# An antibody at the helical face of CheY

## The starting pose

Let's begin with an antibody Fv sitting across a helical face of the chemotaxis protein CheY from Thalassospira.

The target: MVSIIDDDESVRSATASLLRSLGYNVRTFSEARSFLDHPERDDTTCIITDIQMPSMTGLELQQVLLAEHSQIPMIFVTGFPNEQSEKVVRRNGAKGFFAKPFQAQELIDCLEDILSRSD

The starting design: VH: QVQLVESGGGVVQPGRSLRLSCAASGFIFSDFDMHWVRQAPGKGLEWVAVMKYDGSKKDYVDSVKGRFTISRDNSKNTLYLQMNRLRAEDTAVYYCARVLNVENFPGFQPTNSGLDVWGQGTTVTVSS VL: DIQMTQSPSSLSASVGDRVTITCRASQGISNNLGWYQQKPGKAPKRLIYAASKLKSGVPSRFSGSGSGTEFTLTISSVQPEDFVTYYCLQYYSSPWTFGGGTKVEIK

Predicted complex (target, then binder):
């Protein structure tokens, strides 16, 4: 299951449609708390999250999951890229960081690499 | 997972016809452009034909125009190549391959990345 | 139609050598070029797309460069499994066209 967390409905829907077309199982969330509180969240094999979100940012979500010792790989997307945010999320184990609008193939490559390393 | 399986190859005499099939699974077939590529024995790869995801456009290499027809049935997740008036130079392994067309997914930069998934191929031999 | 001239058609190398393969397009194709590897009896697989972007799972010893009309695939330190055939593909315009291929052989 790939979990997509983004408060922008158009980006959330487009990303979900792309991944479903490629054969992925996808669950979507408009905010990070909805993901954290989801009863089946542990079936998630990869998170794709926006950074700038109301209530809980993607960085804050990453910190919550680190504190819980989560091993779920995370890919970050943002309309407001900066080097400091990228360094922080990568230091904390992010597998990808993409500025919006991003190239579909780069996201797909990152996701395939993450999921093929499930050994 | 994602898989393309070609079938319908065989040995035929010149002037005869064959219909190749490519069965797709593990993805939403109707969202992808599909291509045929062939390789004659001991030779390089040659692009043959394309069919757009929605069936709206097709094109062919000049050497097969008027003889080959590409088609698709999105309800059966199947791509076809009808090959008429076969010639000895059509002898090859025929591969189907898919291309992600990002124009269906607004919010992404429109980029093409070429042929991403290939089938194992089906062999067509045209000899007298 | 866009013609792709791939060179050399074959080359010999020892394990650990740097290998360079080139493709020249008959007109500008921007970065719409892919590199494919084909092992005997198998379908090709994509190594590189957009001239320089490495497909997931492809070893980092492979790299691509170029834009416009001149393109290069480099293997920085060739390994035993790399002694196979390589093709470039332009996907700028229909009909799409492959280069003639390069067979990399063990010396």
């Amino acid at each position: 299951m790939v979990s997509i967390i983004d408060d922008d409905e158009s980006v959330r829907s487009a990303t979900a449609s792309l991944l479903r077309s490629l054969g992925y199982n996808v669950r979507t969330f408009s905010e990070a708390r909805s993901f954290l509180d989801h009863p089946e969240r542990d079936d998630t094999t990869c998170i794709i999250t926006d950074i700038q979100m109301p209530s809980m940012t993607g960085l804050e979500l990453q910190q919550v999951l680190l504190a819980e010792h989560s091993q779920i790989p995370m890919i970050f997307v943002t309309g407001f890229p900066n080097e400091q945010s990228e360094k922080v999320v990568r230091r904390n184990g992010a597998k990808g960081f993409f500025a919006k609008p991003f190239q579909a193939q780069e996201l797909i490559d990152c996701l395939e690499d993450i999921l093929s390393r499930s050994d | 997972q994602v898989q393309l399986v070609e079938s319908g190859g065989g040995v035929v005499q010149p002037g005869r016809s064959l219909r190749l099939s490519c069965a797709a699974s593990g993805f939403i077939f109707s969202d992808f452009d599909m291509h045929w590529v062939r390789q004659a024995p001991g030779k390089g790869l040659e692009w043959v034909a394309v069919m757009k995801y929605d069936g709206s456009k097709k094109d062919y290499v000049d050497s097969v125009k008027g003889r080959f027809t590409i088609s698709r049935d999105n309800s059966k997740n199947t791509l076809y190549l009808q090959m008429n008036r076969l010639r000895a130079e059509d002898t090859a392994v025929y591969y189907c391959a898919r291309v992600l067309n990002v124009e269906n997914f607004p919010g992404f930069q429109p980029t093409n990345s070429g042929l991403d998934v290939w089938g194992q191929g089906t062999t067509v031999t045209v000899s007298s | 139609d866009i013609q792709m001239t791939q060179s050399p058609s074959s080359l010999s190398a020892s394990v650990g050598d740097r290998v360079t393969i080139t493709c020249r397009a008959s007109q500008g194709i921007s970065n719409n070029l892919g590199w494919y590897q084909q092992k005997p009896g198998k379908a090709p697989k994509r190594l590189i797309y957009a001239a320089s972007k490495l497909k997931s799972g492809v070893p980092s010893r492979f790299s691509g460069s170029g834009s416009g009309t001149e393109f290069t695939l480099t293997i920085s330190s060739v390994q035993p499994e790399d002694f196979v055939t390589y093709y470039c593909l332009q996907y700028y315009s229909s009909p799409w066209t492959f280069g003639g291929g390069t067979k990399v052989e063990i010396k």

Every structure and outcome here is computed rather than measured, with each change judged from a model's prediction of the interface. HC and LC mark the antibody's heavy and light chains, and numbering runs sequentially along each chain.

Picture the site in three parts. At one end, HC F27, I28, D31 and F32 of CDR-H1 gather around target R20, S21 and L22, where a helix finishes. In the middle, CDR-H3 lays HC L100, F105 and F108 around target L18, while HC Q109 hydrogen-bonds to the backbone of target P101 and F102. At the other end, LC Y49, K53 and K55 meet a helix carrying the acidic target residues E106, D109 and E112.

Each step changes the best design so far, which we call the baseline.

## CDR-H1 and the surface around target L18 and L22

After our first change, HC L100->F, the predicted affinity for the target is lower. The CDR-H3 leucine rests on target L18, and phenylalanine keeps that contact while reaching L22, A104 and I108. So touching more does not guarantee a better design. Perhaps the rigid ring fits awkwardly between the helices.

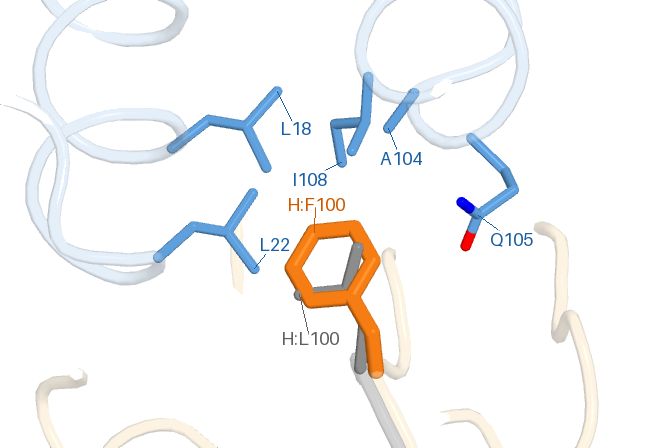
HC L100->F beside target L18, L22, A104 and I108, with the old side chain gray, the new one orange and target residues blue. Only one of the repeated predictions is pictured each time, with dashes for its possible hydrogen bonds; only those that persist from model to model count as bonds in the text.

For HC F27->L/G107->Q, the predicted affinity is severely compromised. The model no longer places the antibody with confidence. Before, HC F27 leans on target L22, and HC G107 just grazes P101 and F102. Losing the ring could hurt, as could adding a side chain to a tight loop, and this pair cannot tell us which.

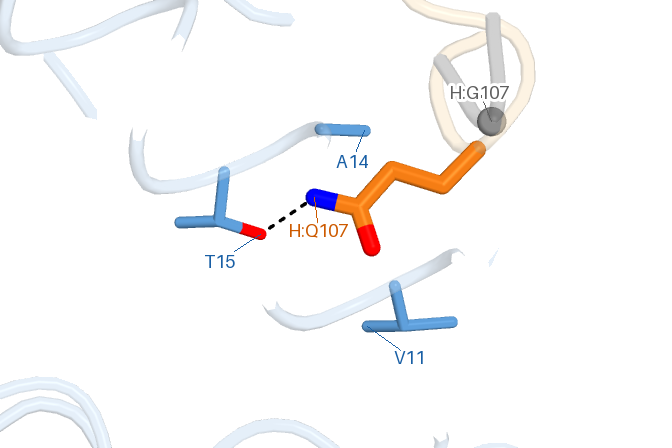
HC G107->Q with target V11, A14 and T15.

In the HC F27->P/P106->A variant, the modelled interaction is greatly weakened, again without a reliable pose. Proline removes the ring covering target L22 and constrains the CDR-H1 backbone. Alanine loosens CDR-H3 at a position that only brushes target A14. Since they change together, we cannot yet divide the blame.

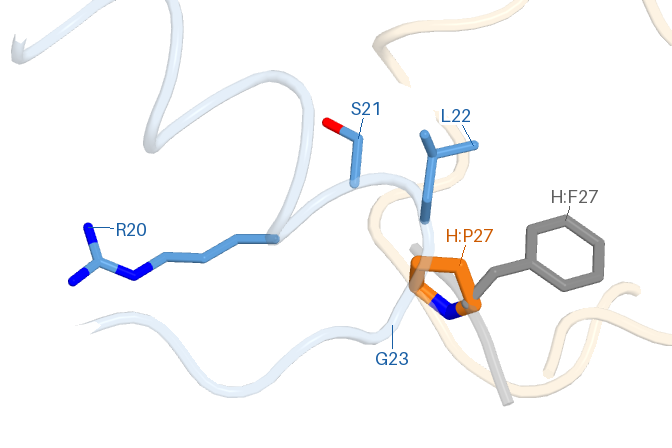
HC F27->P with target R20, S21, L22 and G23.

After HC F32->Y, the expected affinity is lower. Phenylalanine sits against target S21 and L22, whereas tyrosine hardly reaches either. The only addition is a hydroxyl, so I infer that this spot lacks the room or the polar partner for it.

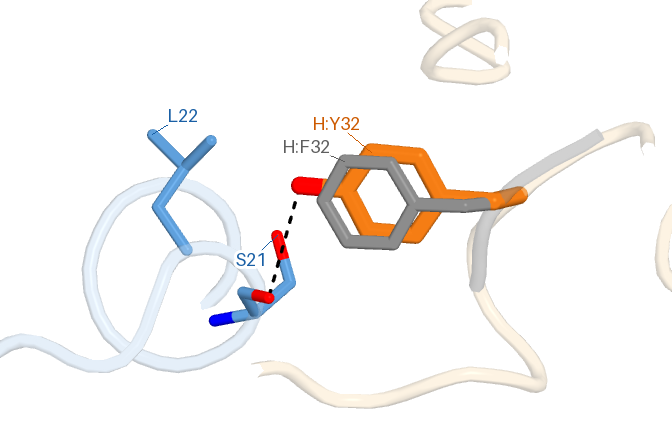
HC F32->Y next to target S21 and L22.

For HC L100->Y/F108->I, the computed affinity is compromised. Tyrosine extends from target L18 to L22 and I108, much as phenylalanine did. Isoleucine keeps most of the HC F108 contacts but gives up target T15, and neighbouring HC Q109 loses its hydrogen bond to the P101 backbone. Either change may contribute, though an aromatic at HC 100 has already cost us on its own.

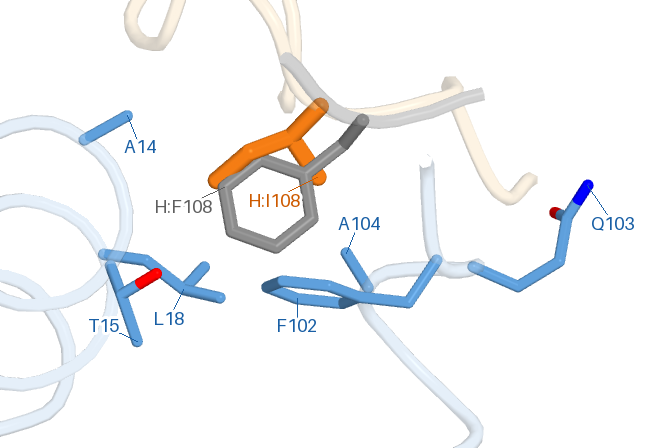
HC F108->I among target A14, T15, L18, F102 and A104.

## The acidic helix and the loops across the site

In the LC K55->R variant, the predicted interaction is weakened. Both side chains form salt bridges from CDR-L2 to target D109 and E112. What goes missing lies elsewhere: the HC Q109 bond to the target P101 backbone, and LC K53's packing against E106. The bulkier arginine may keep its partners by nudging the whole pose.

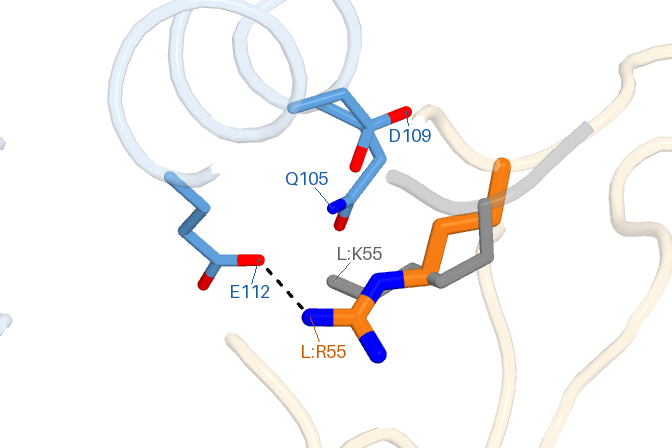
LC K55->R with target Q105, D109 and E112.

After HC P106->A alone, the predicted affinity is about the same. Alanine skims target A14 just as proline does, and we keep the proline. Now think back to HC F27->P/P106->A: the change at position 27 becomes the likely cause of that result.

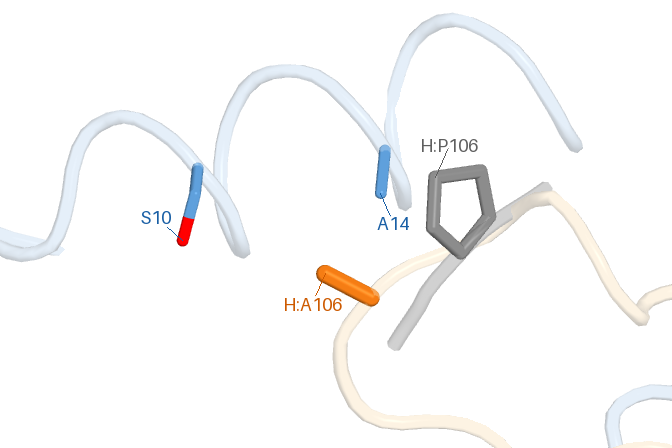
HC P106->A near target S10 and A14.

For HC D31->E/LC Y49->M, the expected affinity is compromised. The longer glutamate loses aspartate's hydrogen bond to target S21 and scarcely meets it. Methionine, in the LC framework, lies against target Q103 and Q105 but cannot replace tyrosine's hydrogen bond to D109. CDR-H3 shifts too, with HC S113 losing its bond to Q105. Polar contacts suffer on both sides, so neither change can be singled out.

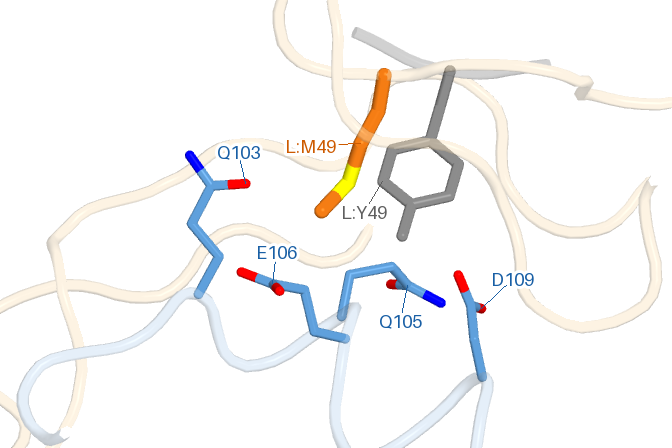
LC Y49->M with target Q103, Q105, E106 and D109.

In the HC S113->L/LC Y49->K variant, the modelled interaction is much weaker, and the placement becomes uncertain. Both original residues touch target Q105, with serine hydrogen-bonding to it and tyrosine to D109. Leucine has no polar group, and lysine, although suited in charge to this helix, lacks the flat ring. Either loss could matter.

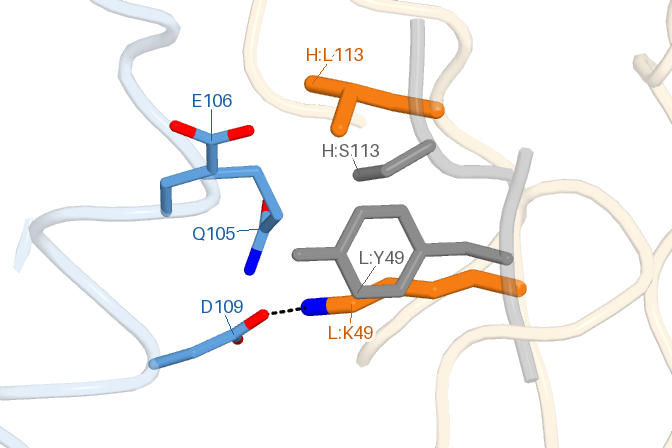
HC S113->L/LC Y49->K around target Q105, E106 and D109.

## Nonpolar side chains facing target L22 and L18

After HC F27->N, the predicted affinity is far lower, and no dependable pose emerges. Here position 27 is tested alone. A small polar amide is a poor substitute for a ring against target L22. Phenylalanine here often supports the shape of CDR-H1 as well, which could also explain the results with leucine and proline.

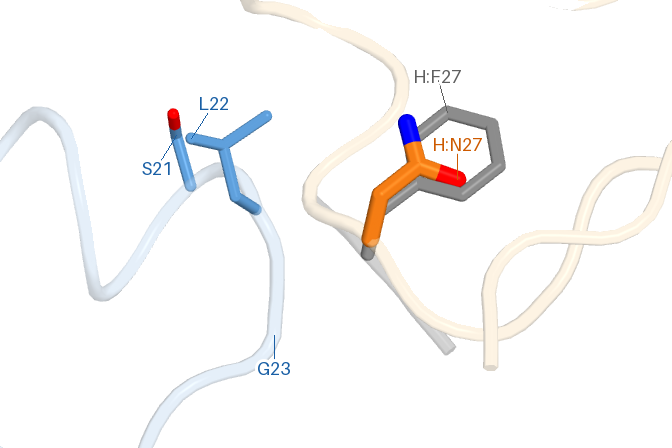
HC F27->N beside target S21, L22 and G23.

For HC L100->D, the computed affinity is badly compromised. The model cannot settle on a pose, but in the old arrangement a charge would replace leucine against target L18, where shedding its water would be costly. Taken with the aromatic variants, this suggests a position suited to a medium-sized nonpolar residue.

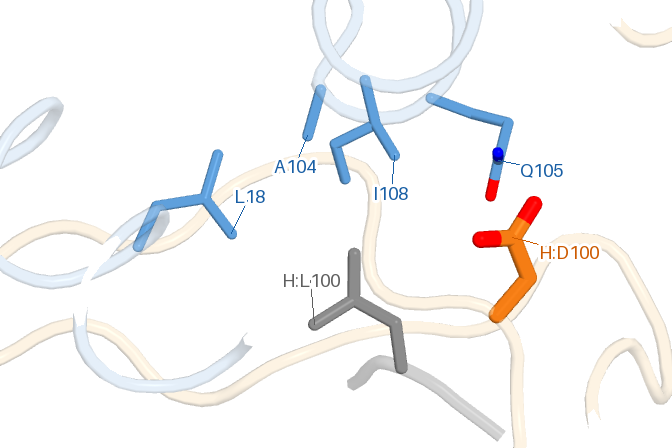
HC L100->D laid onto the baseline pose, with target L18, A104, Q105 and I108.

## CDR-H3 and the neighbouring CDR-H1

In the HC F105->L/S113->Y variant, the predicted interaction is strengthened. Phenylalanine lies on target S17, L18 and S21, while leucine settles on A14 and L18. Serine hydrogen-bonds to target Q105, while tyrosine packs against A104 and Q105 and bonds to Q103 and the A104 backbone. Alongside, HC P106 gains target S10 and HC L100 leaves L18.

Tyrosine's combination of a ring and a hydroxyl seems well matched to the start of this helix, but we cannot split the credit. Both changes go into the new baseline.

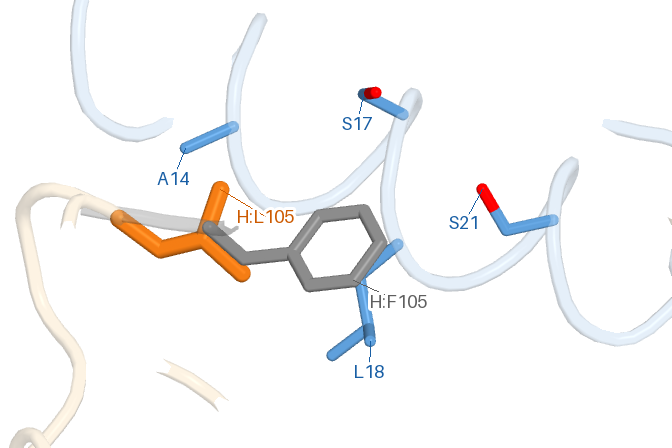
HC F105->L with target A14, S17, L18 and S21.

After HC L115->M, the expected affinity falls sharply, and the pose is no longer trustworthy. This leucine has no consistent contact with the target, so the contacts offer no explanation. It sits at the base of CDR-H3 and may help hold the loop in shape.

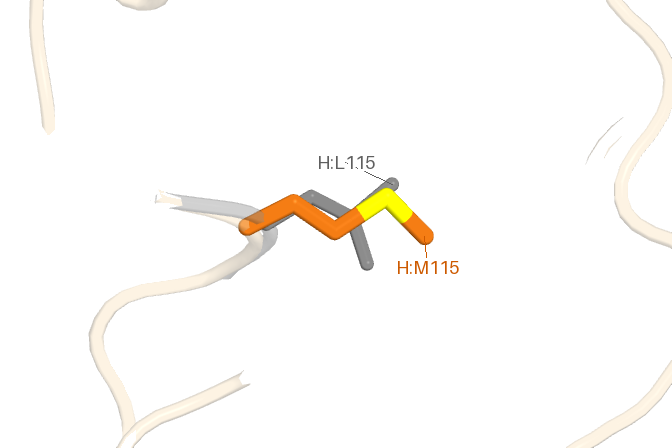
HC L115->M laid onto the baseline pose, with no target residue close enough to draw.

For HC F27->E/F32->I, the predicted affinity is severely compromised, with no convincing placement. Both rings on target L22 disappear, one for a charge and the other, which also touches S21, for a branched side chain. This fits the pattern at position 27, but says little about isoleucine at 32.

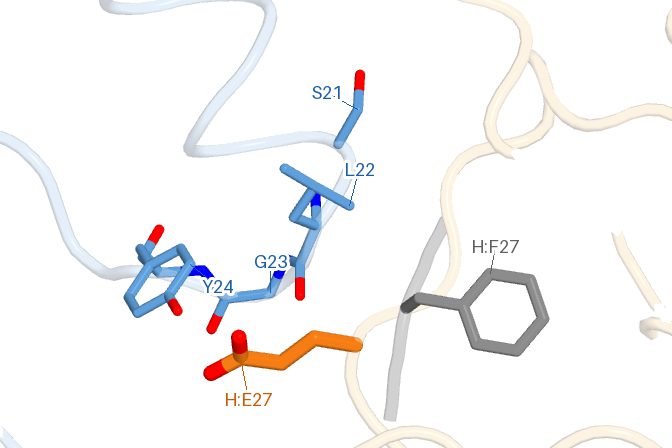
HC F27->E laid onto the baseline pose, with target S21, L22, G23 and Y24.

In the HC G107->K/Y113->W variant, the modelled interaction is greatly weakened. In this baseline, glycine makes a backbone hydrogen bond with target F102. Lysine loses it and lies against S10, V11 and A14, as HC P106 parts from S10 and A14. Tryptophan still covers target A104 and Q105 but lacks tyrosine's bonds to Q103 and A104. A displaced loop and a missing hydroxyl are both plausible causes.

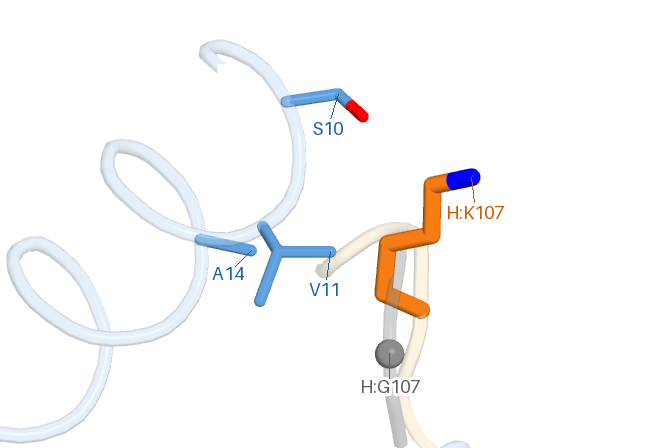
HC G107->K with target S10, V11 and A14.

After HC L105->S, the predicted affinity is much lower. Leucine covers target A14 and L18, whereas serine makes no lasting contact. HC L100 returns to L18, and LC Y49 gains a bond to the E106 backbone, without making up the difference. This patch appears to need a substantial nonpolar side chain.

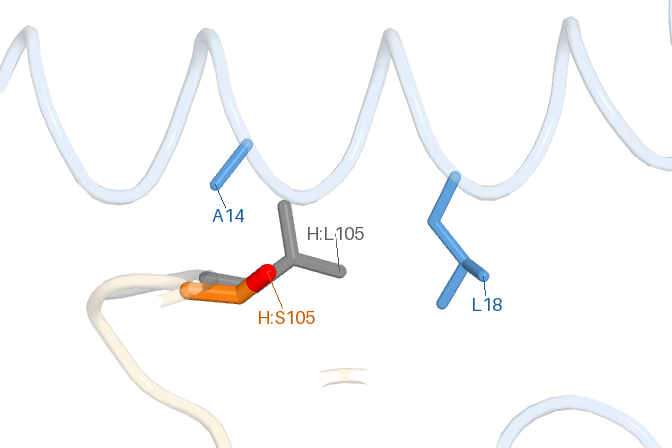
HC L105->S near target A14 and L18.

For HC D31->N, the predicted affinity is improved. Asparagine touches and hydrogen-bonds to target S21 just as aspartate does, and across the site LC Y49 gains packing against D109. The local contacts do not explain the gain, though a neutral amide may be easier to shield from water than a charge. We carry this change forward.

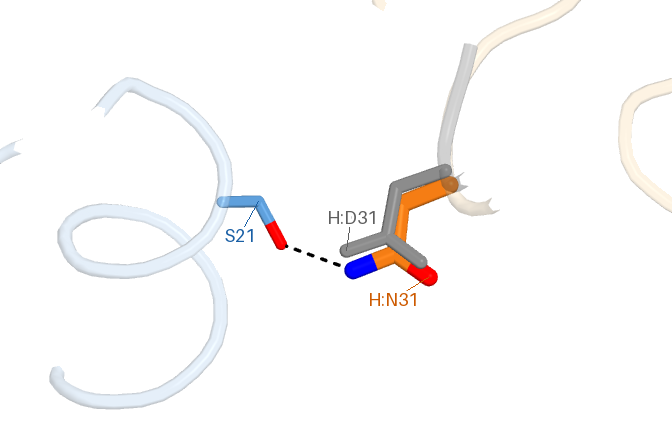
HC D31->N beside target S21.

## What this face of CheY asks for

The best design overall carries HC D31->N/F105->L/S113->Y. Its predicted binding is far better than that of the start, although the modelled interface is only moderately confident.

The final design: VH: QVQLVESGGGVVQPGRSLRLSCAASGFIFSNFDMHWVRQAPGKGLEWVAVMKYDGSKKDYVDSVKGRFTISRDNSKNTLYLQMNRLRAEDTAVYYCARVLNVENLPGFQPTNYGLDVWGQGTTVTVSS VL: DIQMTQSPSSLSASVGDRVTITCRASQGISNNLGWYQQKPGKAPKRLIYAASKLKSGVPSRFSGSGSGTEFTLTISSVQPEDFVTYYCLQYYSSPWTFGGGTKVEIK

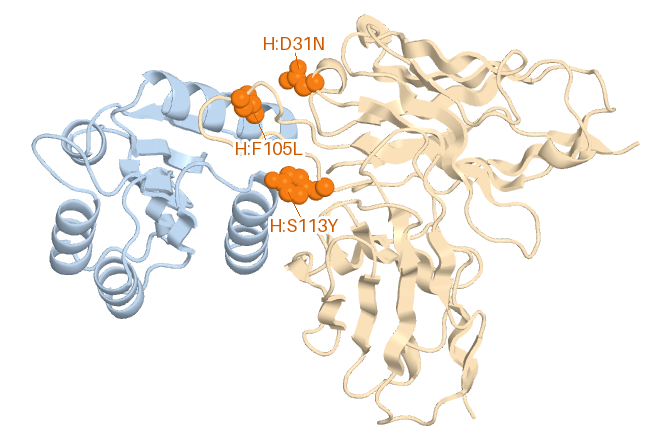
The whole final complex, with the target pale blue, the antibody pale orange and side chains that differ from the start as orange spheres.

So what do the predictions favor? At target S21 and L22, they favor phenylalanines at HC 27 and 32, with a short, neutral hydrogen-bonding residue, asparagine, at HC 31. Every variant that replaces HC F27 loses its reliable pose, and even an added hydroxyl at HC 32 is costly.

Over target A14 and L18, they favor nonpolar cover from HC L105 and F108. Glycine at HC 107 and glutamine at HC 109 bond through their backbones to target F102, and tyrosine at HC 113 supplies both packing and hydrogen bonds along Q103 to Q105. Those choices at 105, 107, 108 and 113 rest partly or wholly on paired changes, and HC 109 is untested. HC 106 accepts alanine in the starting design.

Along the acidic helix, the favored design keeps LC Y49 bonded to target D109, LC K53 paired with E106, and LC K55 with D109 and E112.

Finally, the predictions argue against a ring or an acid at HC 100, a small polar residue at HC 105, and arginine at LC 55. They also favor leaving HC L115 alone, even though it has no consistent contact with CheY.